The target is a CoA-binding protein from Actinomycetota: MLDLVKDKRIKVAIIGATNNSSKYGYKIYKNLLSKGYSVTPINPKETIIEGIETIPSVLEMSSKPNIIDFVVPPSIALSEAKLLEENGYNNFWFQPGSESDALIKYLENTNLNYVINQCIMVETESVK

The starting binder is a nanobody (VHH): EVQLVESGGGLVQAGGSLRLSCVASGIILSGRQTAWYRQPPGNERDWVATIKGDRLYYADSVKGRFTVSRDNAKNTLYLQMNSLEPEDTATYYCWDLREQIWGQGTLVTVSS

Residues are numbered sequentially along each chain, without an antibody numbering scheme. All structures and effects on binding described here come from computation and have not been tested by experiment.

The site on the target includes strand residues Lys11, Val12 and Ser38 to Thr40, helix residues Leu33 and Ser34, and loop residues from Ile48 to Ile55 and around Ser62. At the start, the binder's CDR3 lies against the strands and Ser62, its CDR1 and CDR2 gather around target Glu53, and its framework touches the helix. Each trial modifies the working design, the best one found so far.

In trial 1, Arg98Ser in CDR3 improves predicted binding. The arginine offered only a backbone hydrogen bond to target Ser62. Serine keeps it, adds side-chain hydrogen bonding to Ser62, and pairs its backbone with those of target Ser62 and Ser63. A small hydroxyl side chain probably lets the two loops approach closely. Elsewhere, binder Arg32 gains a hydrogen bond to Ser62, while binder Lys52 loses its salt bridge to target Glu53. Ser98 enters the working design.

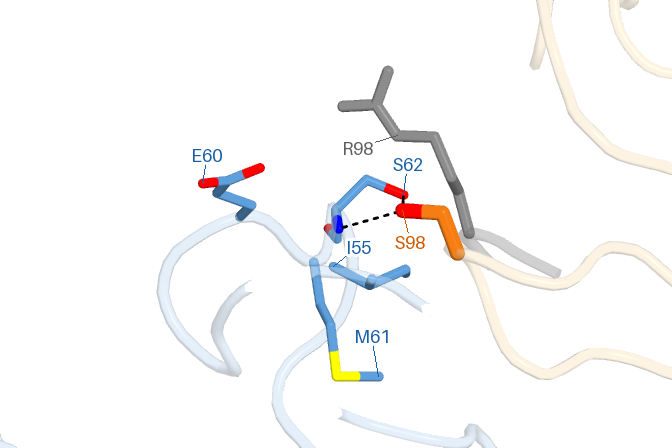
Arg98Ser near target Met61 and Ser62, with the old side chain gray, the new one orange and target residues blue. The close-ups each come from a single predicted structure, whose polar contacts are dashed; the discussion ignores those that don't recur across predictions.

Trial 2, Arg55Gly in CDR2, scores far below the working design. Arginine formed a salt bridge with target Glu53, whereas glycine makes no lasting contact. Losing this polar partner is a likely cost, and glycine may also loosen the loop. Arg55 stays.

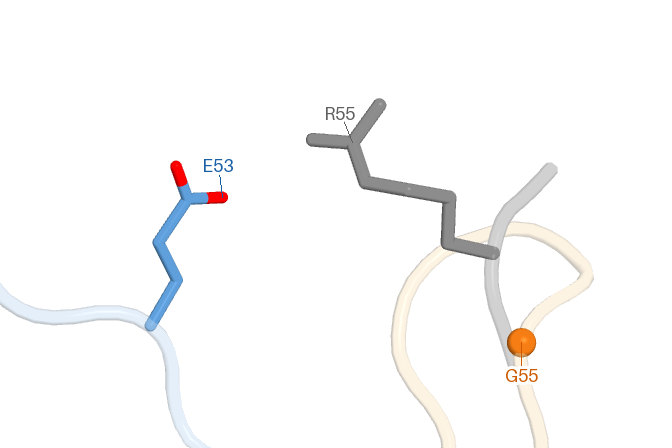
Arg55Gly beside target Glu53.

Leu97Ala, the CDR3 mutation of trial 3, is predicted to be helpful. Leucine rested against target Thr40, Ile52 and Ile55; alanine gives up that packing but keeps the backbone hydrogen bond to Thr40. Binder Gln33 and Trp95 now pack against Ile52, and Trp95 hydrogen-bonds to target Ser38. Leucine may have been too bulky to let these neighbors settle. Ala97 joins Ser98 in the working design.

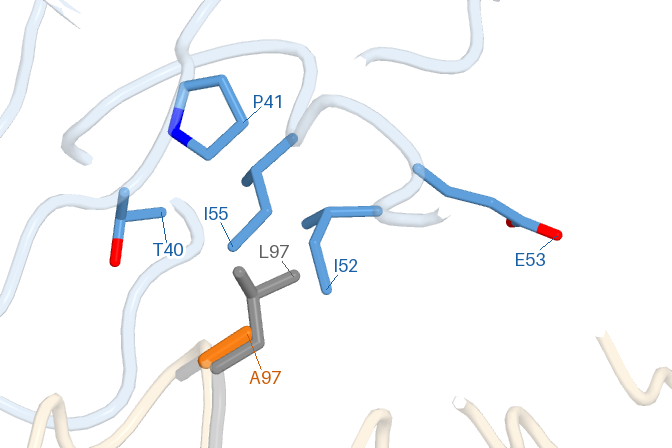
Leu97Ala among target Thr40, Ile52 and Ile55.

Trial 4 combines Ser98Leu/Gln100Asn in CDR3, and predicted binding is greatly reduced. The variant cannot be placed reliably on the target, so there are no new contacts to read. Besides removing the Ser98 hydroxyl, it shortens Gln100, which packed against target Lys11, Thr40 and Met61 and hydrogen-bonded to Thr40 and the Val12 backbone. This trial alone cannot divide the blame, and neither mutation is kept.

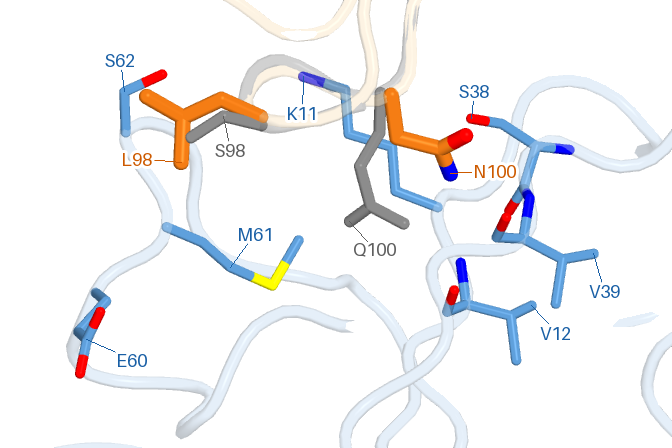
Ser98Leu/Gln100Asn laid onto the earlier pose, near target Lys11, Val12, Met61 and Ser62.

In trial 5, Lys52Arg/Gln100Asn scores below the working design. The binder shifts on the target. In CDR2, Arg52 forms a salt bridge with target Glu53, which lysine had only grazed. Asn100 leaves the glutamine's site and instead packs against target Leu33 and Tyr37, hydrogen-bonding to their backbones. These contacts belong to a different, apparently less favorable arrangement, and the pair is dropped.

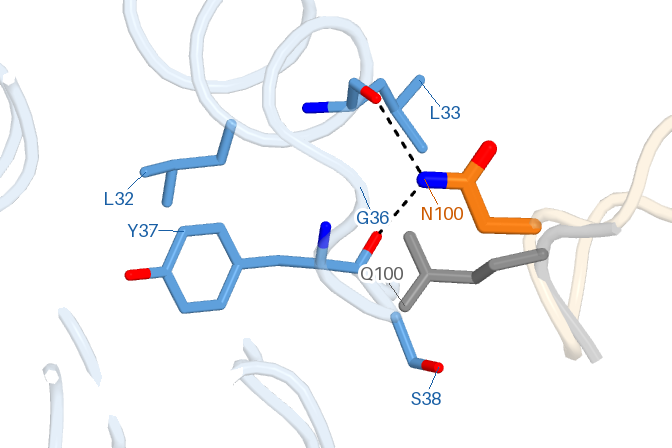
Gln100Asn near target Leu33 and Tyr37, with the old binder laid onto the new pose.

Trial 6 tests Gln100Asn alone, and it is predicted to be very harmful. No dependable bound structure emerges. Asparagine has the same amide as glutamine on a chain one carbon shorter, so the likely problem is reach: it may be unable to meet target Val12 and Thr40 while the binder's backbone stays in place. Gln100 is retained.

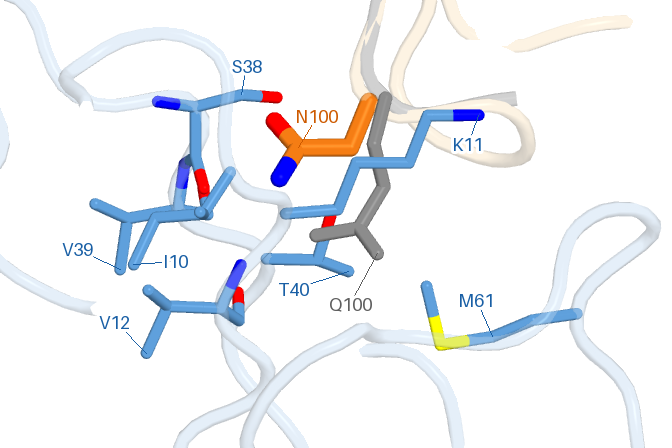
Gln100Asn laid onto the earlier pose, among target Lys11, Val12, Thr40 and Met61.

With Leu56Ile/Ser98Leu in trial 7, predicted binding is reduced. Binder position 56, in CDR2, has no persistent target contact with either residue. Leu98 keeps the backbone pairing with target Ser62 and Ser63 and gains packing against target Ile55, but it has no hydroxyl to offer Ser62. Binder Ala97 also loses its backbone bond to target Thr40. The trade at position 98 looks unfavorable, though an indirect effect of Ile56 cannot be excluded. Both are set aside.

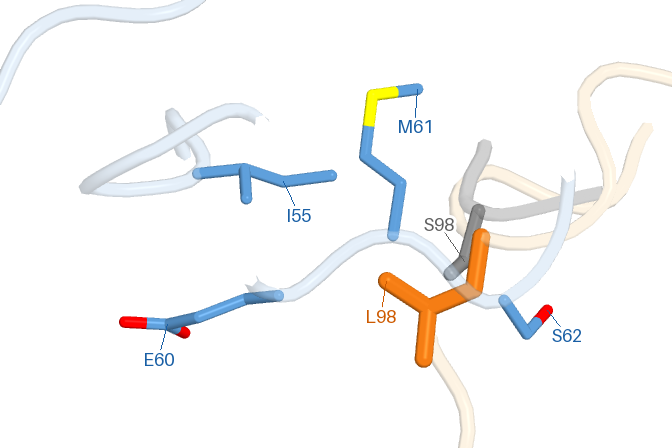
Ser98Leu near target Ile55 and Ser62.

Gln100Thr, in trial 8, scores well below the working design. Threonine touches target Lys11 and Ser38 and keeps the backbone bond to Ser38, but loses the contacts with Val12, Thr40 and Met61. A new salt bridge from binder Glu99 to Lys11 does not make up the difference. As with asparagine, a polar side chain seems insufficient without glutamine's length, so Gln100 remains.

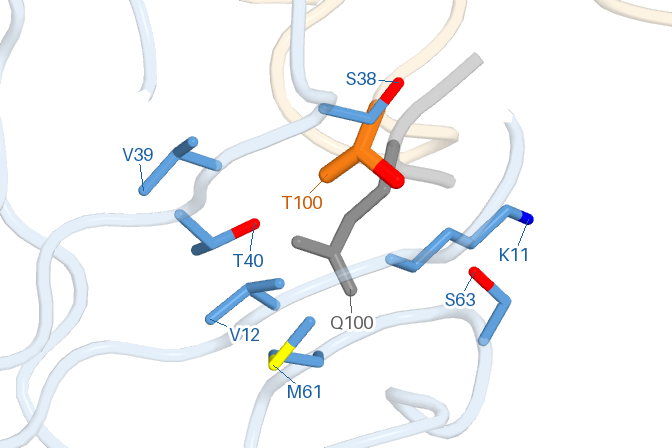
Gln100Thr among target Lys11, Val12, Ser38 and Thr40.

Trial 9 pairs Lys52Arg/Leu56Ile in CDR2, and predicted binding is sharply reduced. Arg52 packs against target Glu53 and forms a salt bridge with it, while Ile56 stays out of contact. Nearby, binder Thr50 moves its hydrogen bond from the backbone of target Gly51 to that of Glu50, and binder Trp47 loses its packing on Gly51. This rearrangement may cost more than the salt bridge returns. The pair is not adopted.

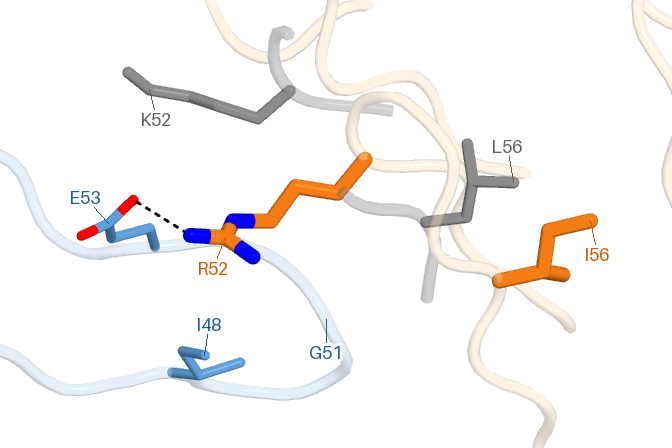
Lys52Arg/Leu56Ile near target Ile48, Gly51 and Glu53.

In trial 10, Lys52Arg by itself is predicted to be strongly harmful. The salt bridge to target Glu53 forms again, but binder Trp47 comes away from target Gly51, binder Tyr37 from target Leu33, and binder Arg32 from target Ser62. The larger guanidinium group may fit only by disturbing the rest of the interface, so an attractive local contact can mislead. The working design keeps Lys52.

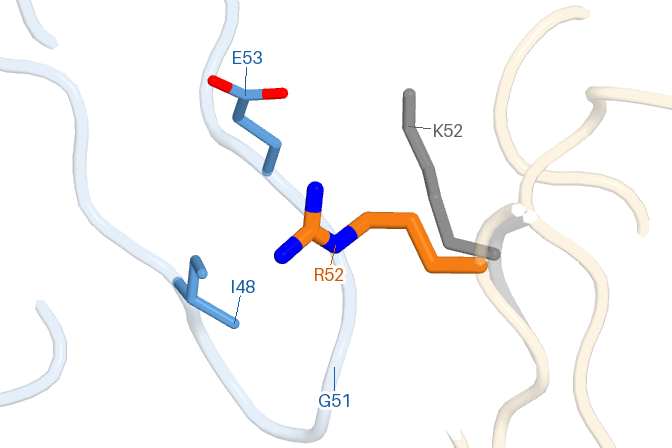
Lys52Arg near target Gly51 and Glu53, with the old binder laid onto the new pose.

Trial 11 makes Gln33Asn in CDR1, which scores far below the working design. Glutamine lay against target Ile52 and Glu53 and hydrogen-bonded to the Glu53 backbone. With asparagine, the binder's position is uncertain. A target backbone group has little freedom to move toward its partner, so the shorter amide plausibly falls short. Gln33 stays.

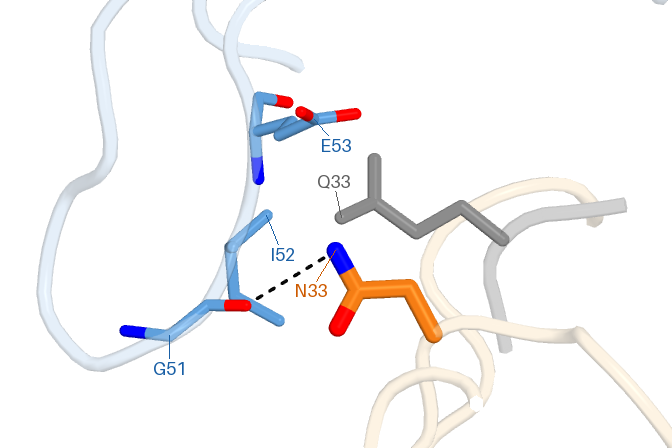
Gln33Asn near target Gly51, Ile52 and Glu53.

For Lys52Arg/Tyr57Gly in trial 12, predicted binding is greatly reduced. No reliable complex is obtained. Tyr57, in CDR2, had covered target Ile48, Gly51 and Glu53 and hydrogen-bonded to Glu53, and glycine removes that whole side chain. Since Lys52Arg is already unfavorable alone, the tyrosine's share cannot be read from this pair. Neither mutation is carried forward.

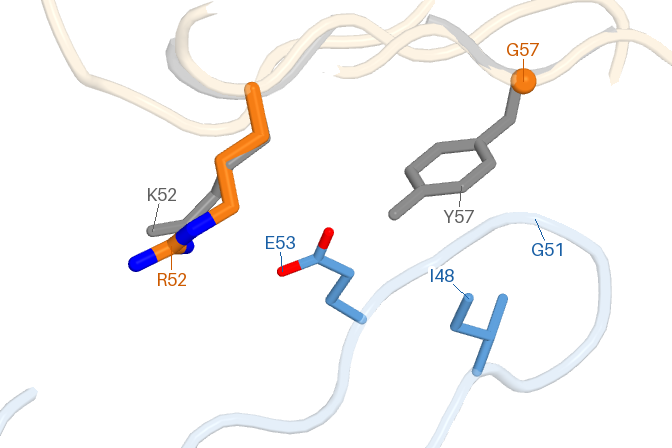
Lys52Arg/Tyr57Gly laid onto the earlier pose, near target Ile48, Gly51 and Glu53.

Trial 13, Trp95Met/Ser98Ile in CDR3, is predicted to be very harmful. Tryptophan hydrogen-bonded to target Ser38 and packed against Val39 and Ile52; methionine, lacking the broad ring and its NH donor, holds no stable contact. Ile98 retains only a backbone hydrogen bond to target Ser62. Either loss could matter, and the working design keeps both Trp95 and Ser98.

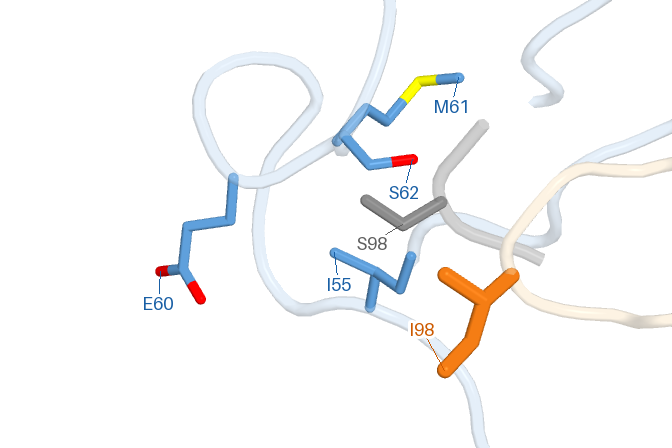
Ser98Ile near target Ile55, Met61 and Ser62.

In trial 14, Tyr57Val scores far below the working design. The variant has no well-defined placement on the target. Valine is hydrophobic, but it probably cannot span target Ile48, Gly51 and Glu53 as the ring did, and it has no hydroxyl for Glu53. Tyr57 is kept.

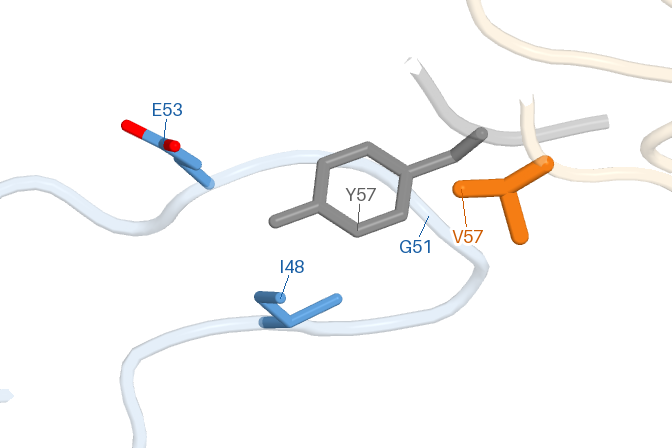
Tyr57Val near target Ile48, Gly51 and Glu53.

Arg55Lys, in trial 15, greatly reduces predicted binding. Arginine's salt bridge to target Glu53 gives way to a complex too uncertain to interpret. Because lysine is also positive, charge alone evidently does not satisfy this position; the shape and hydrogen-bonding geometry of the side chain may matter more. The mutation is discarded.

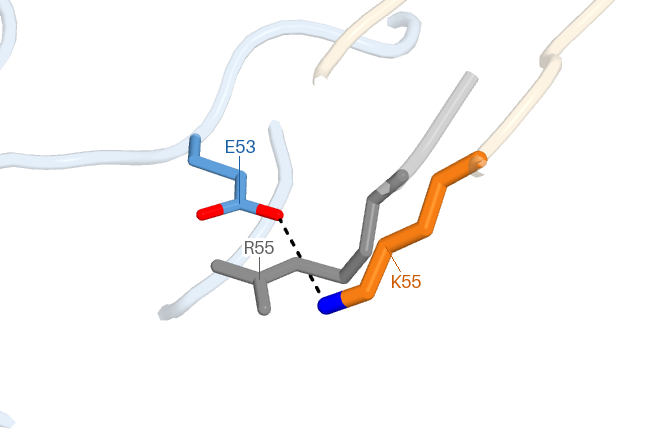
Arg55Lys beside target Glu53.

Trial 16 isolates Ser98Ile, which is predicted to be strongly harmful. Serine's hydrogen bonds to target Ser62 and Ser63 give way to a glancing contact, and binder Trp95 loses its hold on target Ser38 and Val39. Isoleucine has no hydroxyl and branches next to the backbone, which may keep the loops apart. It could account for the outcome of trial 13 without any help from Met95. Ser98 remains.

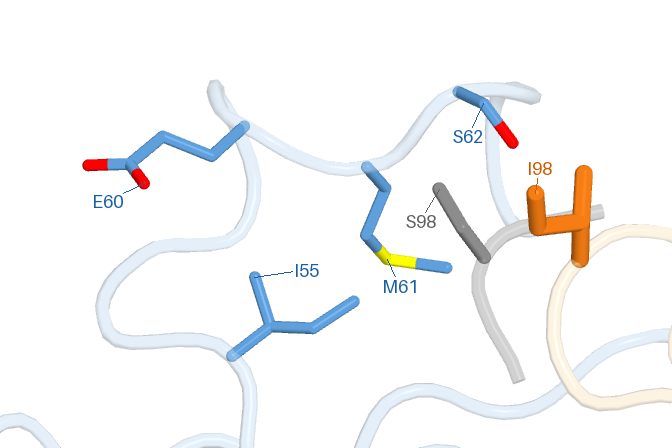
Ser98Ile near target Glu60, Met61 and Ser62.

Tyr57His, in trial 17, scores well below the working design. Histidine still packs against target Ile48 and hydrogen-bonds to Glu53, but no longer lies against Gly51 or Glu53. Binder Arg32 and Trp95 lose contacts as well. A smaller ring seems to preserve only part of tyrosine's role, so Tyr57 stays.

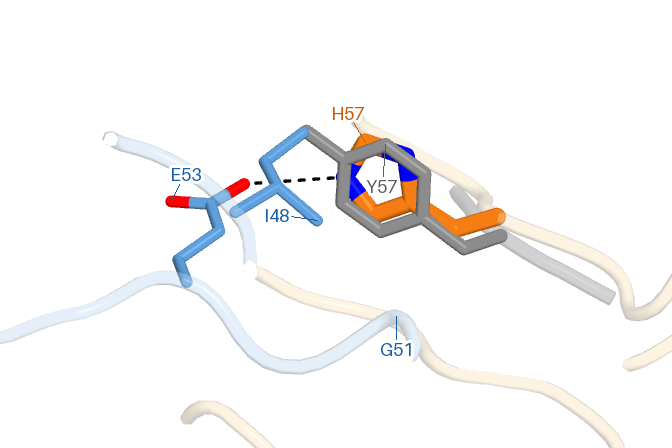
Tyr57His near target Ile48, Gly51 and Glu53.

Trial 18 combines Arg55Asn/Ala97Val, and predicted binding is improved. Asn55 replaces the salt bridge to target Glu53 with a hydrogen bond, so a positive charge is not essential here. Val97 keeps the backbone bond to target Thr40 and packs against target Ile52 and Ile55, perhaps filling the space without leucine's crowding. Binder Trp95 loses its packing on Ile52, while the backbones of binder Ser98 and Glu99 gain hydrogen bonds to the Ser62–Ser63 loop. Neither mutation is tested alone, so the credit belongs to the pair, and both enter the working design.

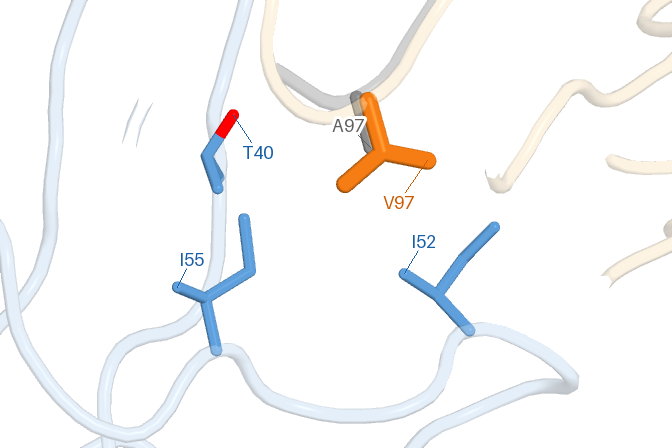
Ala97Val among target Thr40, Ile52 and Ile55.

In trial 19, Lys52Glu is predicted to be very harmful. In the updated working design, Lys52 again forms a salt bridge with target Glu53. Glutamate would put like charges side by side, and that repulsion is a plausible reason why the variant finds no convincing position on the target. Lys52 is retained.

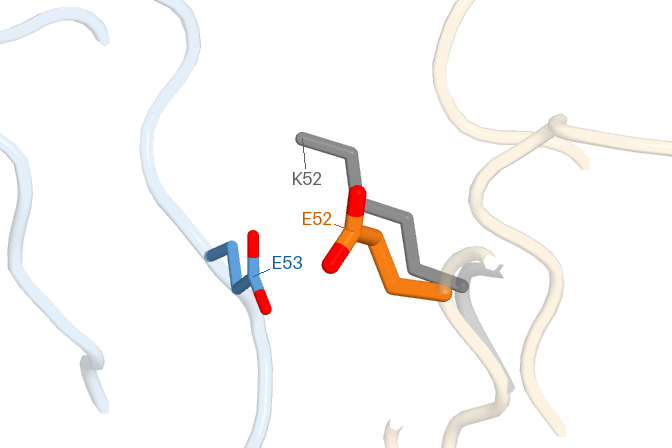
Lys52Glu laid onto the earlier pose, beside target Glu53.

The best design overall comes from trial 18. It carries Arg55Asn/Leu97Val/Arg98Ser relative to the start, scores far above the starting nanobody, and has a confidently predicted interface.

Its sequence is: EVQLVESGGGLVQAGGSLRLSCVASGIILSGRQTAWYRQPPGNERDWVATIKGDNLYYADSVKGRFTVSRDNAKNTLYLQMNSLEPEDTATYYCWDVSEQIWGQGTLVTVSS

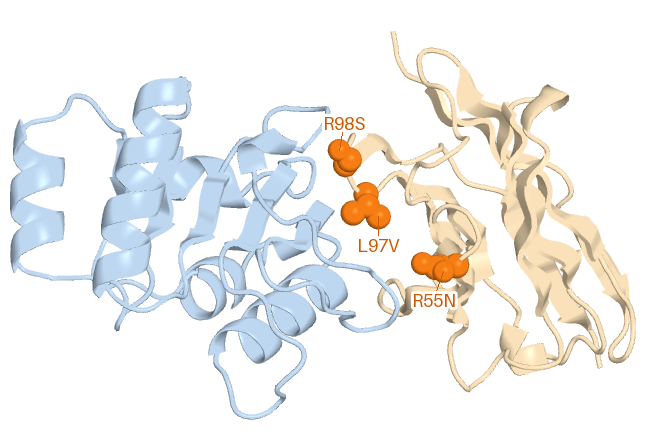
The whole final complex, with the target pale blue, the binder pale orange and side chains that differ from the start as orange spheres.

For this target, the predictions favor a CDR3 that sits close against the strands and the Ser62–Ser63 loop. Binder position 98 is best served by a small, hydrogen-bonding serine rather than arginine or a bulky hydrophobic residue. Position 100 favors glutamine, long enough to reach target Val12 and Thr40. Position 97 suits a compact nonpolar side chain facing target Ile52 and Ile55: alanine, or valine together with Asn55. Trp95 contacts target Ser38 and Val39, though its own contribution is not isolated.

Around target Glu53, the predictions favor binder Gln33 for the backbone hydrogen bond, Tyr57 for its broad ring and hydroxyl, and Lys52 as a positive partner, with arginine or asparagine bonding from position 55. They argue against shortening either glutamine, shrinking Tyr57, placing arginine or glutamate at 52, or using glycine or lysine at 55. Even conservative swaps can greatly reduce predicted binding here, so length and shape deserve as much attention as charge or polarity.